# Shaping a minibinder for microsomal glutathione S-transferase 1

A surface that is mostly greasy but edged with charge poses a chemical problem: a binder must cover the nonpolar part while giving any polar group it buries a partner. This site on microsomal glutathione S-transferase 1 is such a surface, and the binder is a 72-residue protein that meets it with two helices. All structures and binding effects here come from computation rather than measurement.

Target sequence: MNVDKELFAAFAFHAGLMVVKTLGMSFLTARQRFAKNNFISREDGKTRPAAKIGTGVDEDVERVRRAHQNDIENIFPFLTLGFLYLFTNPALSTATTVFRLFSGARILHSVVYLWEIPQPSRALAFFAGMGANLYMGYKILSTFMSAM

Starting binder: DELEEDLEFVNELIEFNKALKGAIKVLAKGYNDDDDDDDVDFRADFYQDVFDFLEDQLEKQKEQLEAQLKKQ

Backbone model:
Amino acid sequence: MNVDKELFAAFAFHAGLMVVKTLGMSFLTARQRFAKNNFISREDGKTRPAAKIGTGVDEDVERVRRAHQNDIENIFPFLTLGFLYLFTNPALSTATTVFRLFSGARILHSVVYLWEIPQPSRALAFFAGMGANLYMGYKILSTFMSAM
Amino acid sequence: DELEEDLEFVNELIEFNKALKGAIKVLAKGYNDDDDDDDVDFRADFYQDVFDFLEDQLEKQKEQLEAQLKKQ
């Protein structure tokens, strides 16, 4: 297994960015819950009299929660596929474009979703990120099939 | 010297693999603490297994390089 050091560095940057972004979504969700006094579990609301408990109660909280869930569903595959993709020895320019497409699409997806920008902007951002992941998946599978 | 550089880079890849494994665990916990969705926990476990497999492959590469270095 041989990985180009520049290729690894490019992926490591985008992987770190996506981890930090996902942590940011956790903090943003917590911020909304305190601002709206709405929590999922009773123990999370113990410090707030009249706390509202449950999912689906406040639409602003639920919007941030859904954006965060969408991040988990797309960024976790990116961390896995992107690392495996390095071992297919792609051209640095191609890989960098794919990583930038994914990172940009995920950031754009969150901005569009949280600011309620009209469709189809959110769908386009989602599909761009998903397309980057699917492309990497295809390259991984085609490379390992030839090694079978 | 080239074998030593390769060994150092493989060690870096192993450490990065451990960092990703840990990051996914932390991110899943942060999400689970805000949501009671066991599906995220299950997907985090799947990723843990994938990164464990990758670690095993990288450790095998490391052992091969160490054996070559000892023969010098």
């Amino acid at each position: 297994m041989n990985v180009d050091k520049e290729l690894f560095a490019a992926f490591a940057f985008h992987a770190g960015l996506m981890v930090v972004k996902t942590l940011g979504m956790s903090f943003l969700t917590a911020r909304q819950r305190f601002a709206k006094n709405n929590f999922i579990s009773r123990e999370d609301g113990k410090t707030r009299p009249a706390a509202k408990i449950g999912t689906g109660v406040d639409e602003d909280v639920e919007r941030v929660r859904r954006a965060h869930q969408n991040d988990i569903e797309n960024i976790f595959p990116f961390l896995t596929l992107g690392f495996l993709y390095l071992f297919t020895n792609p051209a640095l320019s191609t890989a960098t474009t794919v990583f930038r497409l994914f990172s940009g699409a995920r950031i754009l997806h969150s901005v569009v979703y949280l600011w309620e920008i009209p469709q189809p902007s959110r769908a386009l951002a989602f599909f761009a990120g998903m397309g980057a992941n699917l492309y990497m998946g295809y390259k991984i599978l085609s490379t390992f099939m030839s090694a079978m | 010297d080239e074998l030593e550089e390769d060994l150092e880079f493989v060690n870096e890849l192993i450490e990065f693999n451990k960092a990703l494994k840990g990051a996914i665990k932390v991110l899943a916990k942060g999400y689970n603490d805000d949501d009671d969705d066991d599906d995220v926990d299950f997907r985090a476990d799947f990723y843990q297994d994938v990164f464990d497999f990758l670690e095993d492959q990288l450790e095998k590469q490391k052992e091969q390089l160490e054996a070559q270095l000892k023969k010098q």

Each step makes two replacements in the binder and compares the variant with the parent, the best design so far.

## The first helix and its loop

Q: In step 1, how does Leu27→Asp with Asp35→Gly stack up against the parent on predicted binding?

A: Ahead of it, so both replacements carry forward. Leu27 lay against target Val19, Thr22, Leu23 and Phe76; aspartate keeps all but Val19 and hydrogen-bonds to target His68, a partner that may offset the cost of burying charge. Gly35 gives up a salt bridge to target Arg65, which now bonds to the backbone of binder Tyr31. Either replacement could be responsible.

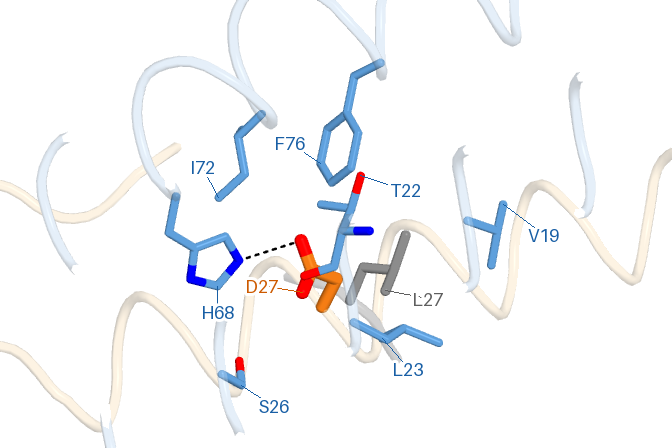
Leu27→Asp near target Thr22, Leu23, His68 and Phe76, with the old side chain gray, the new one orange and target residues blue. Throughout, dashed lines are the polar contacts of just the one model drawn; the text follows the consensus of the predictions, so the two can differ.

Q: Step 2, true or false: Ala23→Trp with Asp27→Ala weakens predicted binding?

A: True, the model makes it weaker. For all its bulk, Trp23 reaches only target Val19, as alanine did. Ala27 retains target Phe76 but loses Thr22, Leu23 and the bond to His68, probably leaving that spot underfilled.

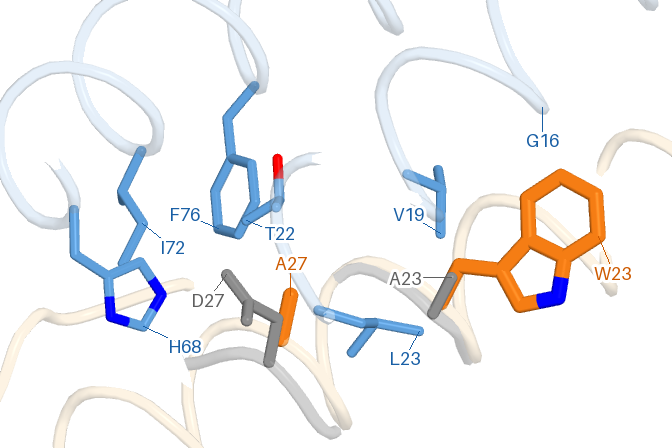
Asp27→Ala and Ala23→Trp beside target Val19, Thr22, Leu23, His68 and Phe76.

## Across both helices

Q: In what direction, if any, would step 3, Leu20→Phe with Phe42→Met, move predicted binding?

A: Sharply downward, with no reliable bound structure. Leu20 only grazed target Phe11, Ala15, Val19, Leu79 and Phe83, but a loose fit need not leave room for a rigid ring. Methionine also removes the aromatic ring that met target Ile72 and Phe76.

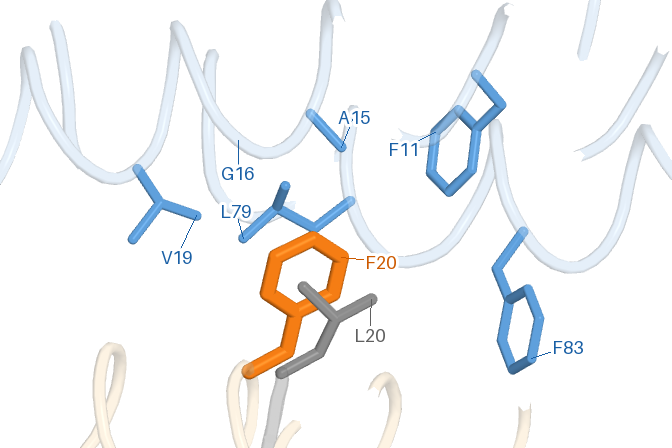
Leu20→Phe among target Phe11, Ala15, Val19, Leu79 and Phe83.

Q: Where does step 4, Leu54→Lys with Gln57→Ala, stand against the parent in the predictions?

A: Far behind, and the model cannot place it with confidence. Leu54 rested on target Phe83 and Leu84, while Gln57 merely brushed target Met1. Putting charge on that greasy patch seems the likelier cause.

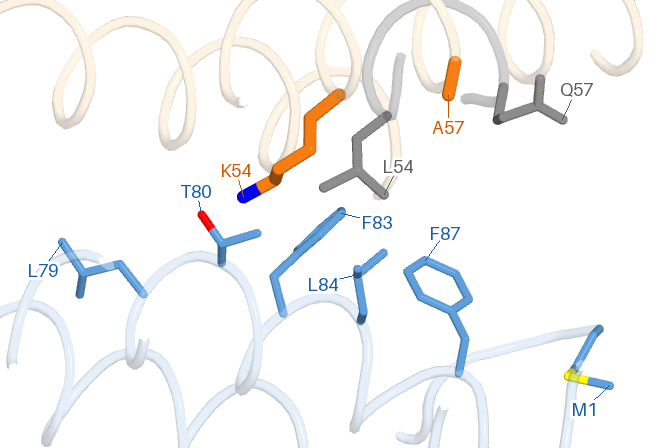
Leu54→Lys and Gln57→Ala with target Met1, Phe83, Leu84 and Phe87.

Q: Step 5, true or false: Tyr47→Phe with Gln61→Lys gives a weaker predicted binder?

A: False, it is predicted to be stronger and becomes the parent. Phe47 covers target Phe76, Pro77 and Thr80 as tyrosine did, without a hydroxyl that may have been costly to bury. Lys61 still touches target Met1 but loses the hydrogen bond to its backbone. Binder Asp27 gains a bond to target Thr22.

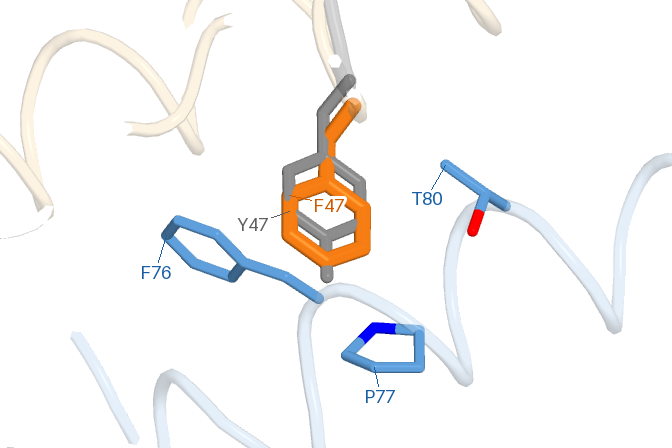
Tyr47→Phe against target Phe76, Pro77 and Thr80.

Q: Which way, if any, does step 6, Asp39→Glu with Leu58→Gln, shift computed binding?

A: Steeply downward, leaving no trustworthy complex. Asp39 formed a salt bridge with target Arg65, and Leu58 lightly touched target Met1, Phe83 and Phe87. A longer acid and a polar amide might each fit poorly, but such modest contacts hardly explain the size of the drop.

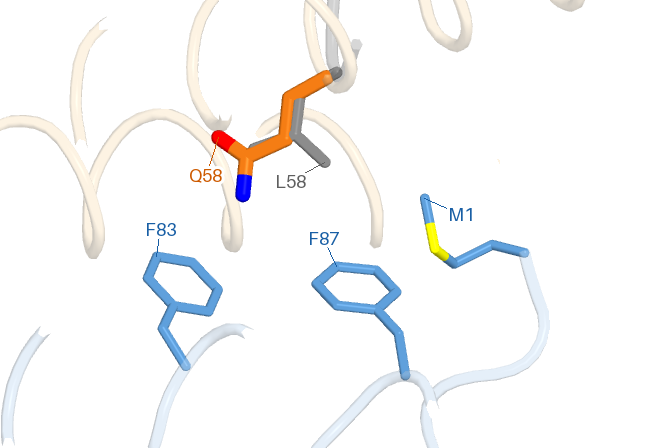
Leu58→Gln, laid onto the parent's pose, near target Met1, Phe83 and Phe87.

Q: How does step 7, Asp27→Ile with Leu54→Ile, compare on predicted binding?

A: Roughly level, and the parent stays. Ile27 trades hydrogen bonds to target Thr22 and His68 for added nonpolar contact with Val19 and Ile72, suggesting that this spot accepts either chemistry. Ile54 keeps target Phe83 and Leu84 but loses Phe87, which binder Leu58 picks up.

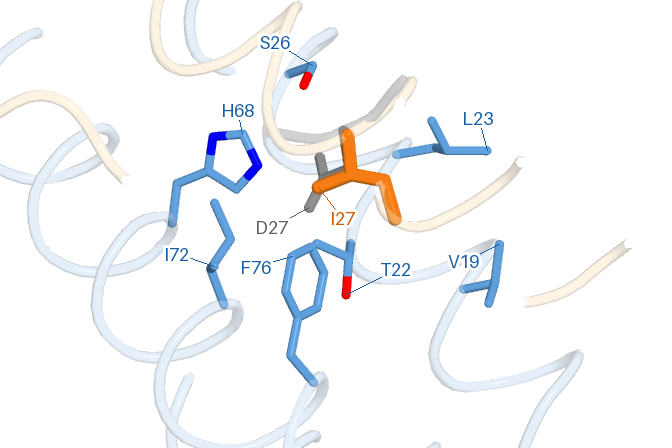
Asp27→Ile among target Val19, Thr22, Leu23, His68, Ile72 and Phe76.

Q: Step 8, true or false: Leu20→Tyr with Phe42→Met lowers predicted binding?

A: True, the prediction is much weaker, with no dependable placement. Tyrosine brings a ring and a hydroxyl to the nonpolar space by target Val19, Leu79 and Phe83. Because Phe42→Met recurs from step 3, losing that ring from target Ile72 and Phe76 could equally explain both results.

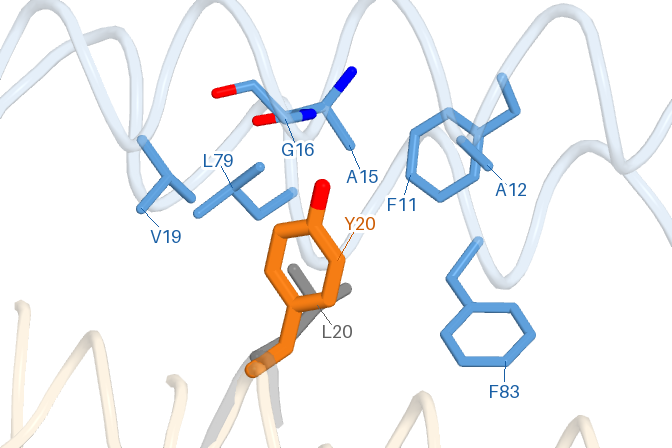
Leu20→Tyr, laid onto the parent's pose, among target Phe11, Ala15, Val19, Leu79 and Phe83.

Q: In what direction, if any, would step 9, Ala23→Trp with Ala28→Tyr, move modelled binding?

A: Far downward. Trp23 adds target Leu23 to Val19, and Tyr28 adds target Ile72 to Phe76. Yet binder Phe42 loses Ile72 and Phe76, and binder Asp27 loses its bond to target Thr22. The large rings appear to displace existing contacts.

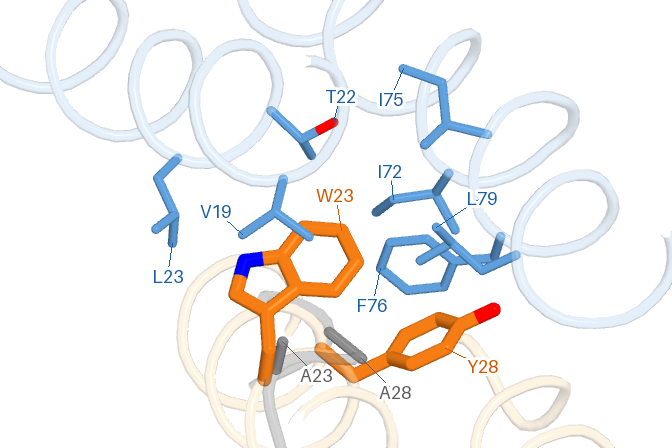
Ala23→Trp and Ala28→Tyr facing target Val19, Leu23, Ile72 and Phe76.

## The ends of the interface

Q: How does step 10, Tyr31→Arg with Lys61→Ala, stack up on predicted binding?

A: Far behind, without a credible bound arrangement. Tyr31 nestled among target Arg65, His68, Gln69 and Ile72, hydrogen-bonding to Gln69. Arginine removes the ring and may be repelled by Arg65. At the opposite end, alanine shortens the side chain that reached target Met1.

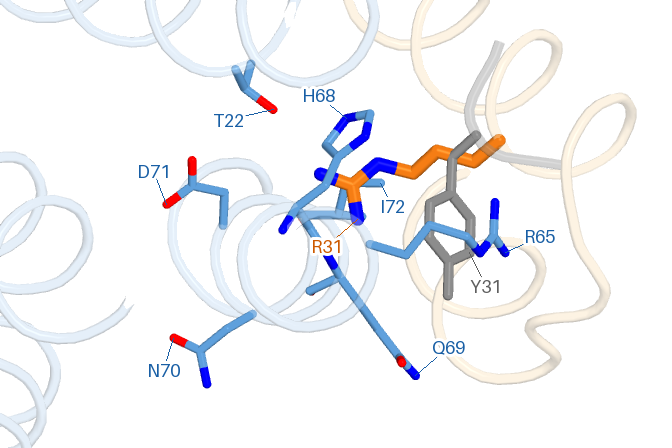
Tyr31→Arg, laid onto the parent's pose, beside target Arg65, His68, Gln69 and Ile72.

Q: Step 11, true or false: Phe9→Leu with Leu54→Ile makes a weaker predicted binder?

A: True, far weaker in the model, which finds no convincing complex. Phe9 covered target Val3, Lys5 and Phe8, and Leu54 met target Phe83, Leu84 and Phe87. Ile54 was tolerated in step 7, so suspicion falls on losing the ring at 9, although that step had a different companion replacement.

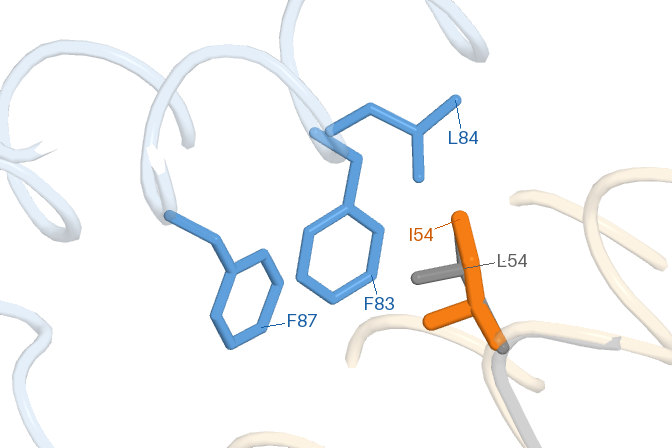
Leu54→Ile, laid onto the parent's pose, near target Phe83, Leu84 and Phe87.

Q: Which way, if any, would step 12, Asn17→Trp with Asp34→Trp, push predicted binding?

A: A long way down, and its placement is uncertain. Asn17 touched target Phe83, where tryptophan may be too large. Asp34 made salt bridges with target Arg33 and Arg65, which an uncharged ring cannot reproduce.

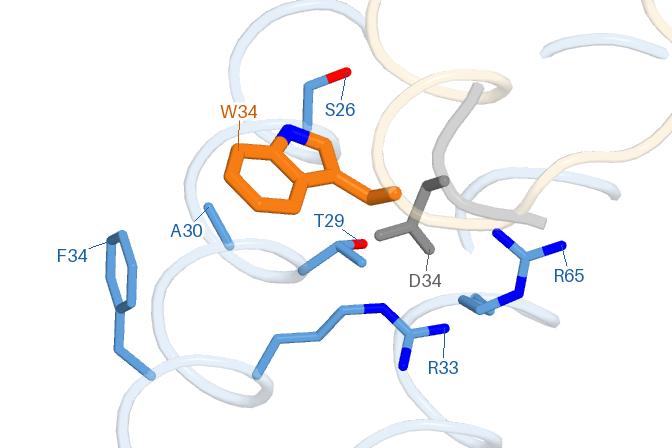
Asp34→Trp near target Thr29, Arg33 and Arg65.

## The ridge from Arg65 to Phe87

Q: Where does step 13, Tyr31→Asn with Phe47→Val, stand on computed binding?

A: Far behind the parent, with no reliable structure. Tyr31 spanned target Arg65, His68, Gln69 and Ile72, and Phe47 spanned target Phe76, Pro77 and Thr80. The smaller side chains probably cannot cover either patch.

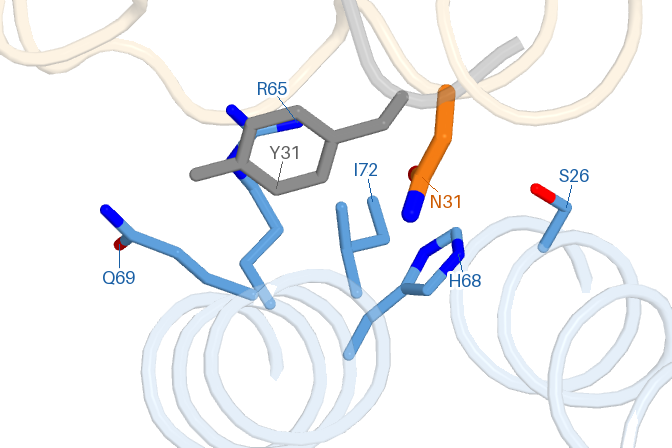
Tyr31→Asn, laid onto the parent's pose, by target Arg65, His68, Gln69 and Ile72.

Q: Step 14, true or false: Leu20→Val with Leu54→Phe weakens modelled binding?

A: True, the prediction falls greatly and the binder's position is unresolved. Valine shortens a side chain already only skimming target Leu79 and Phe83. Phenylalanine may crowd target Phe83, Leu84 and Phe87, where Leu54 fitted. Staying nonpolar is apparently not enough.

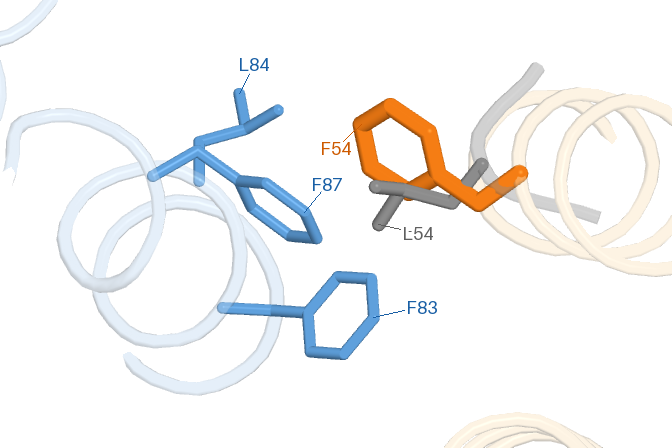
Leu54→Phe against target Phe83, Leu84 and Phe87.

Q: In what direction, if any, would step 15, Leu54→Lys with Lys61→Glu, move predicted binding?

A: Sharply downward. Lys54 keeps leucine's contacts with target Phe83, Leu84 and Phe87, and Glu61 adds a hydrogen bond to the backbone of target Met1. However, binder Asp39 loses its salt bridge to target Arg65, and binder Phe42 leaves target Ile72 and Phe76. As in step 4, an unpaired charge amid nonpolar residues is a plausible cost.

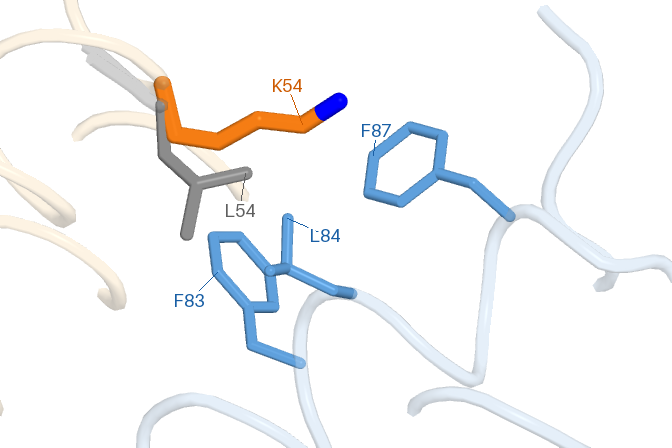
Leu54→Lys beside target Phe83, Leu84 and Phe87.

Q: How does step 16, Asp27→Met with Tyr31→Asp, fare against the parent on predicted binding?

A: Far behind, and no bound arrangement is convincing. Methionine cannot reproduce aspartate's bonds to target Thr22 and His68, though Ile27 managed without them. Asp31 removes the ring lying on target His68, Gln69 and Ile72, a loss shared with steps 10 and 13 and the likelier explanation.

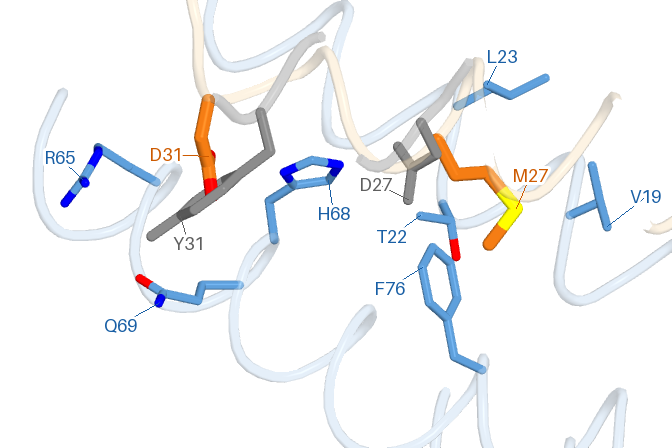
Asp27→Met and Tyr31→Asp, with target Thr22, Arg65, His68, Gln69 and Phe76.

Q: Step 17, true or false: Asp27→Thr with Phe47→Asn reduces predicted binding?

A: True, it is predicted to be much weaker. Thr27 still touches target Thr22, Leu23 and Phe76, but has neither aspartate's hydrogen bonds nor isoleucine's reach. Asn47 loses target Pro77 and sets a polar amide against Phe76 and Thr80, probably a poor substitute for a ring.

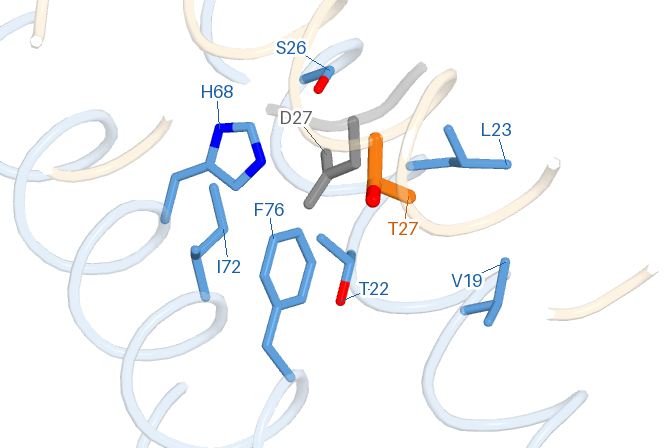
Asp27→Thr among target Thr22, Leu23, His68 and Phe76.

Q: Which way, if any, does step 18, Leu20→Ile with Phe51→His, move predicted binding?

A: Upward, and both replacements are kept. Ile20 settles against target Leu79 and Phe83, which leucine only grazed. His51 gives up target Leu79 but stays on Thr80 and hydrogen-bonds to it, apparently suiting this hydroxyl among greasy neighbours. Elsewhere, binder Gly35 gains a backbone bond to target Arg65 while binder Asp39 loses its salt bridge there. Neither replacement can be credited alone.

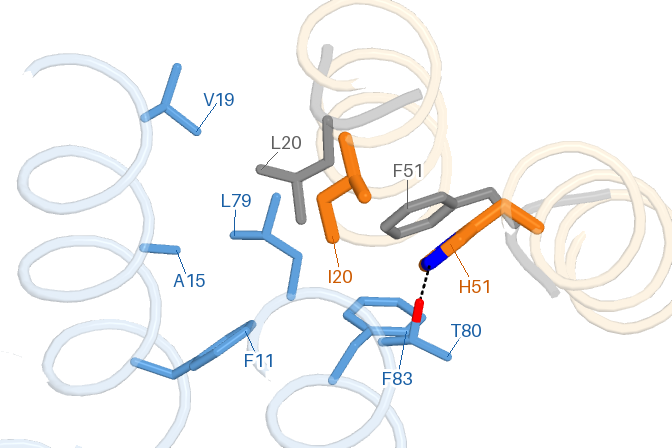
Leu20→Ile and Phe51→His with target Val19, Leu79, Thr80 and Phe83.

## What this target wants

The best design overall comes from step 18 and carries Leu20→Ile, Leu27→Asp, Asp35→Gly, Tyr47→Phe, Phe51→His and Gln61→Lys. Its modelled interface is confident, and its predicted binding is far better than the starting binder's.

Final binder: DELEEDLEFVNELIEFNKAIKGAIKVDAKGYNDDGDDDDVDFRADFFQDVHDFLEDQLEKKKEQLEAQLKKQ

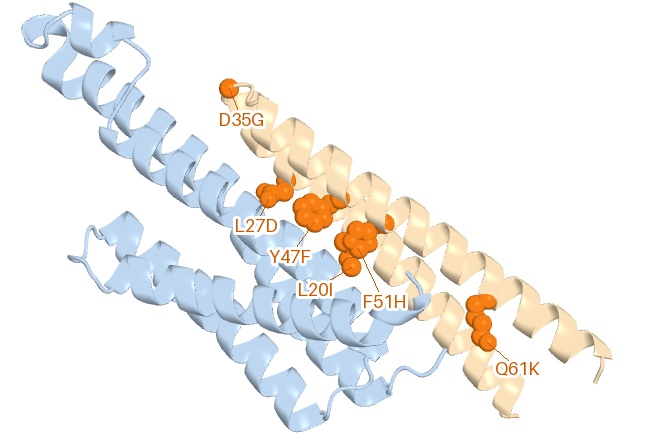
The final complex, with the target pale blue, the binder pale orange and side chains that differ from the start as orange spheres.

Because replacements came in pairs, lessons about single positions are inferences. The predictions favor a nonpolar core: binder Phe9, Leu13 and Phe16 around target Phe8, Ile20 against target Leu79 and Phe83, Phe47 over target Phe76 and Pro77, and leucine or isoleucine at 54 against target Phe83 and Leu84.

They favor polar groups where the target offers partners: binder Asp27 by target Thr22 and His68 (isoleucine appears comparable), His51 by target Thr80, and Asp34 by target Arg33 and Arg65. Tyrosine at 31 suits the mixed patch from target Arg65 to Ile72.

They disfavor charge at binder position 54, loss of the rings at 9, 31, 42 or 47, and bulky aromatics at 17, 20, 23, 28, 34 or 54. The predicted preference is for side chains that fit the available space, with hydrogen bonds placed where the target can answer them.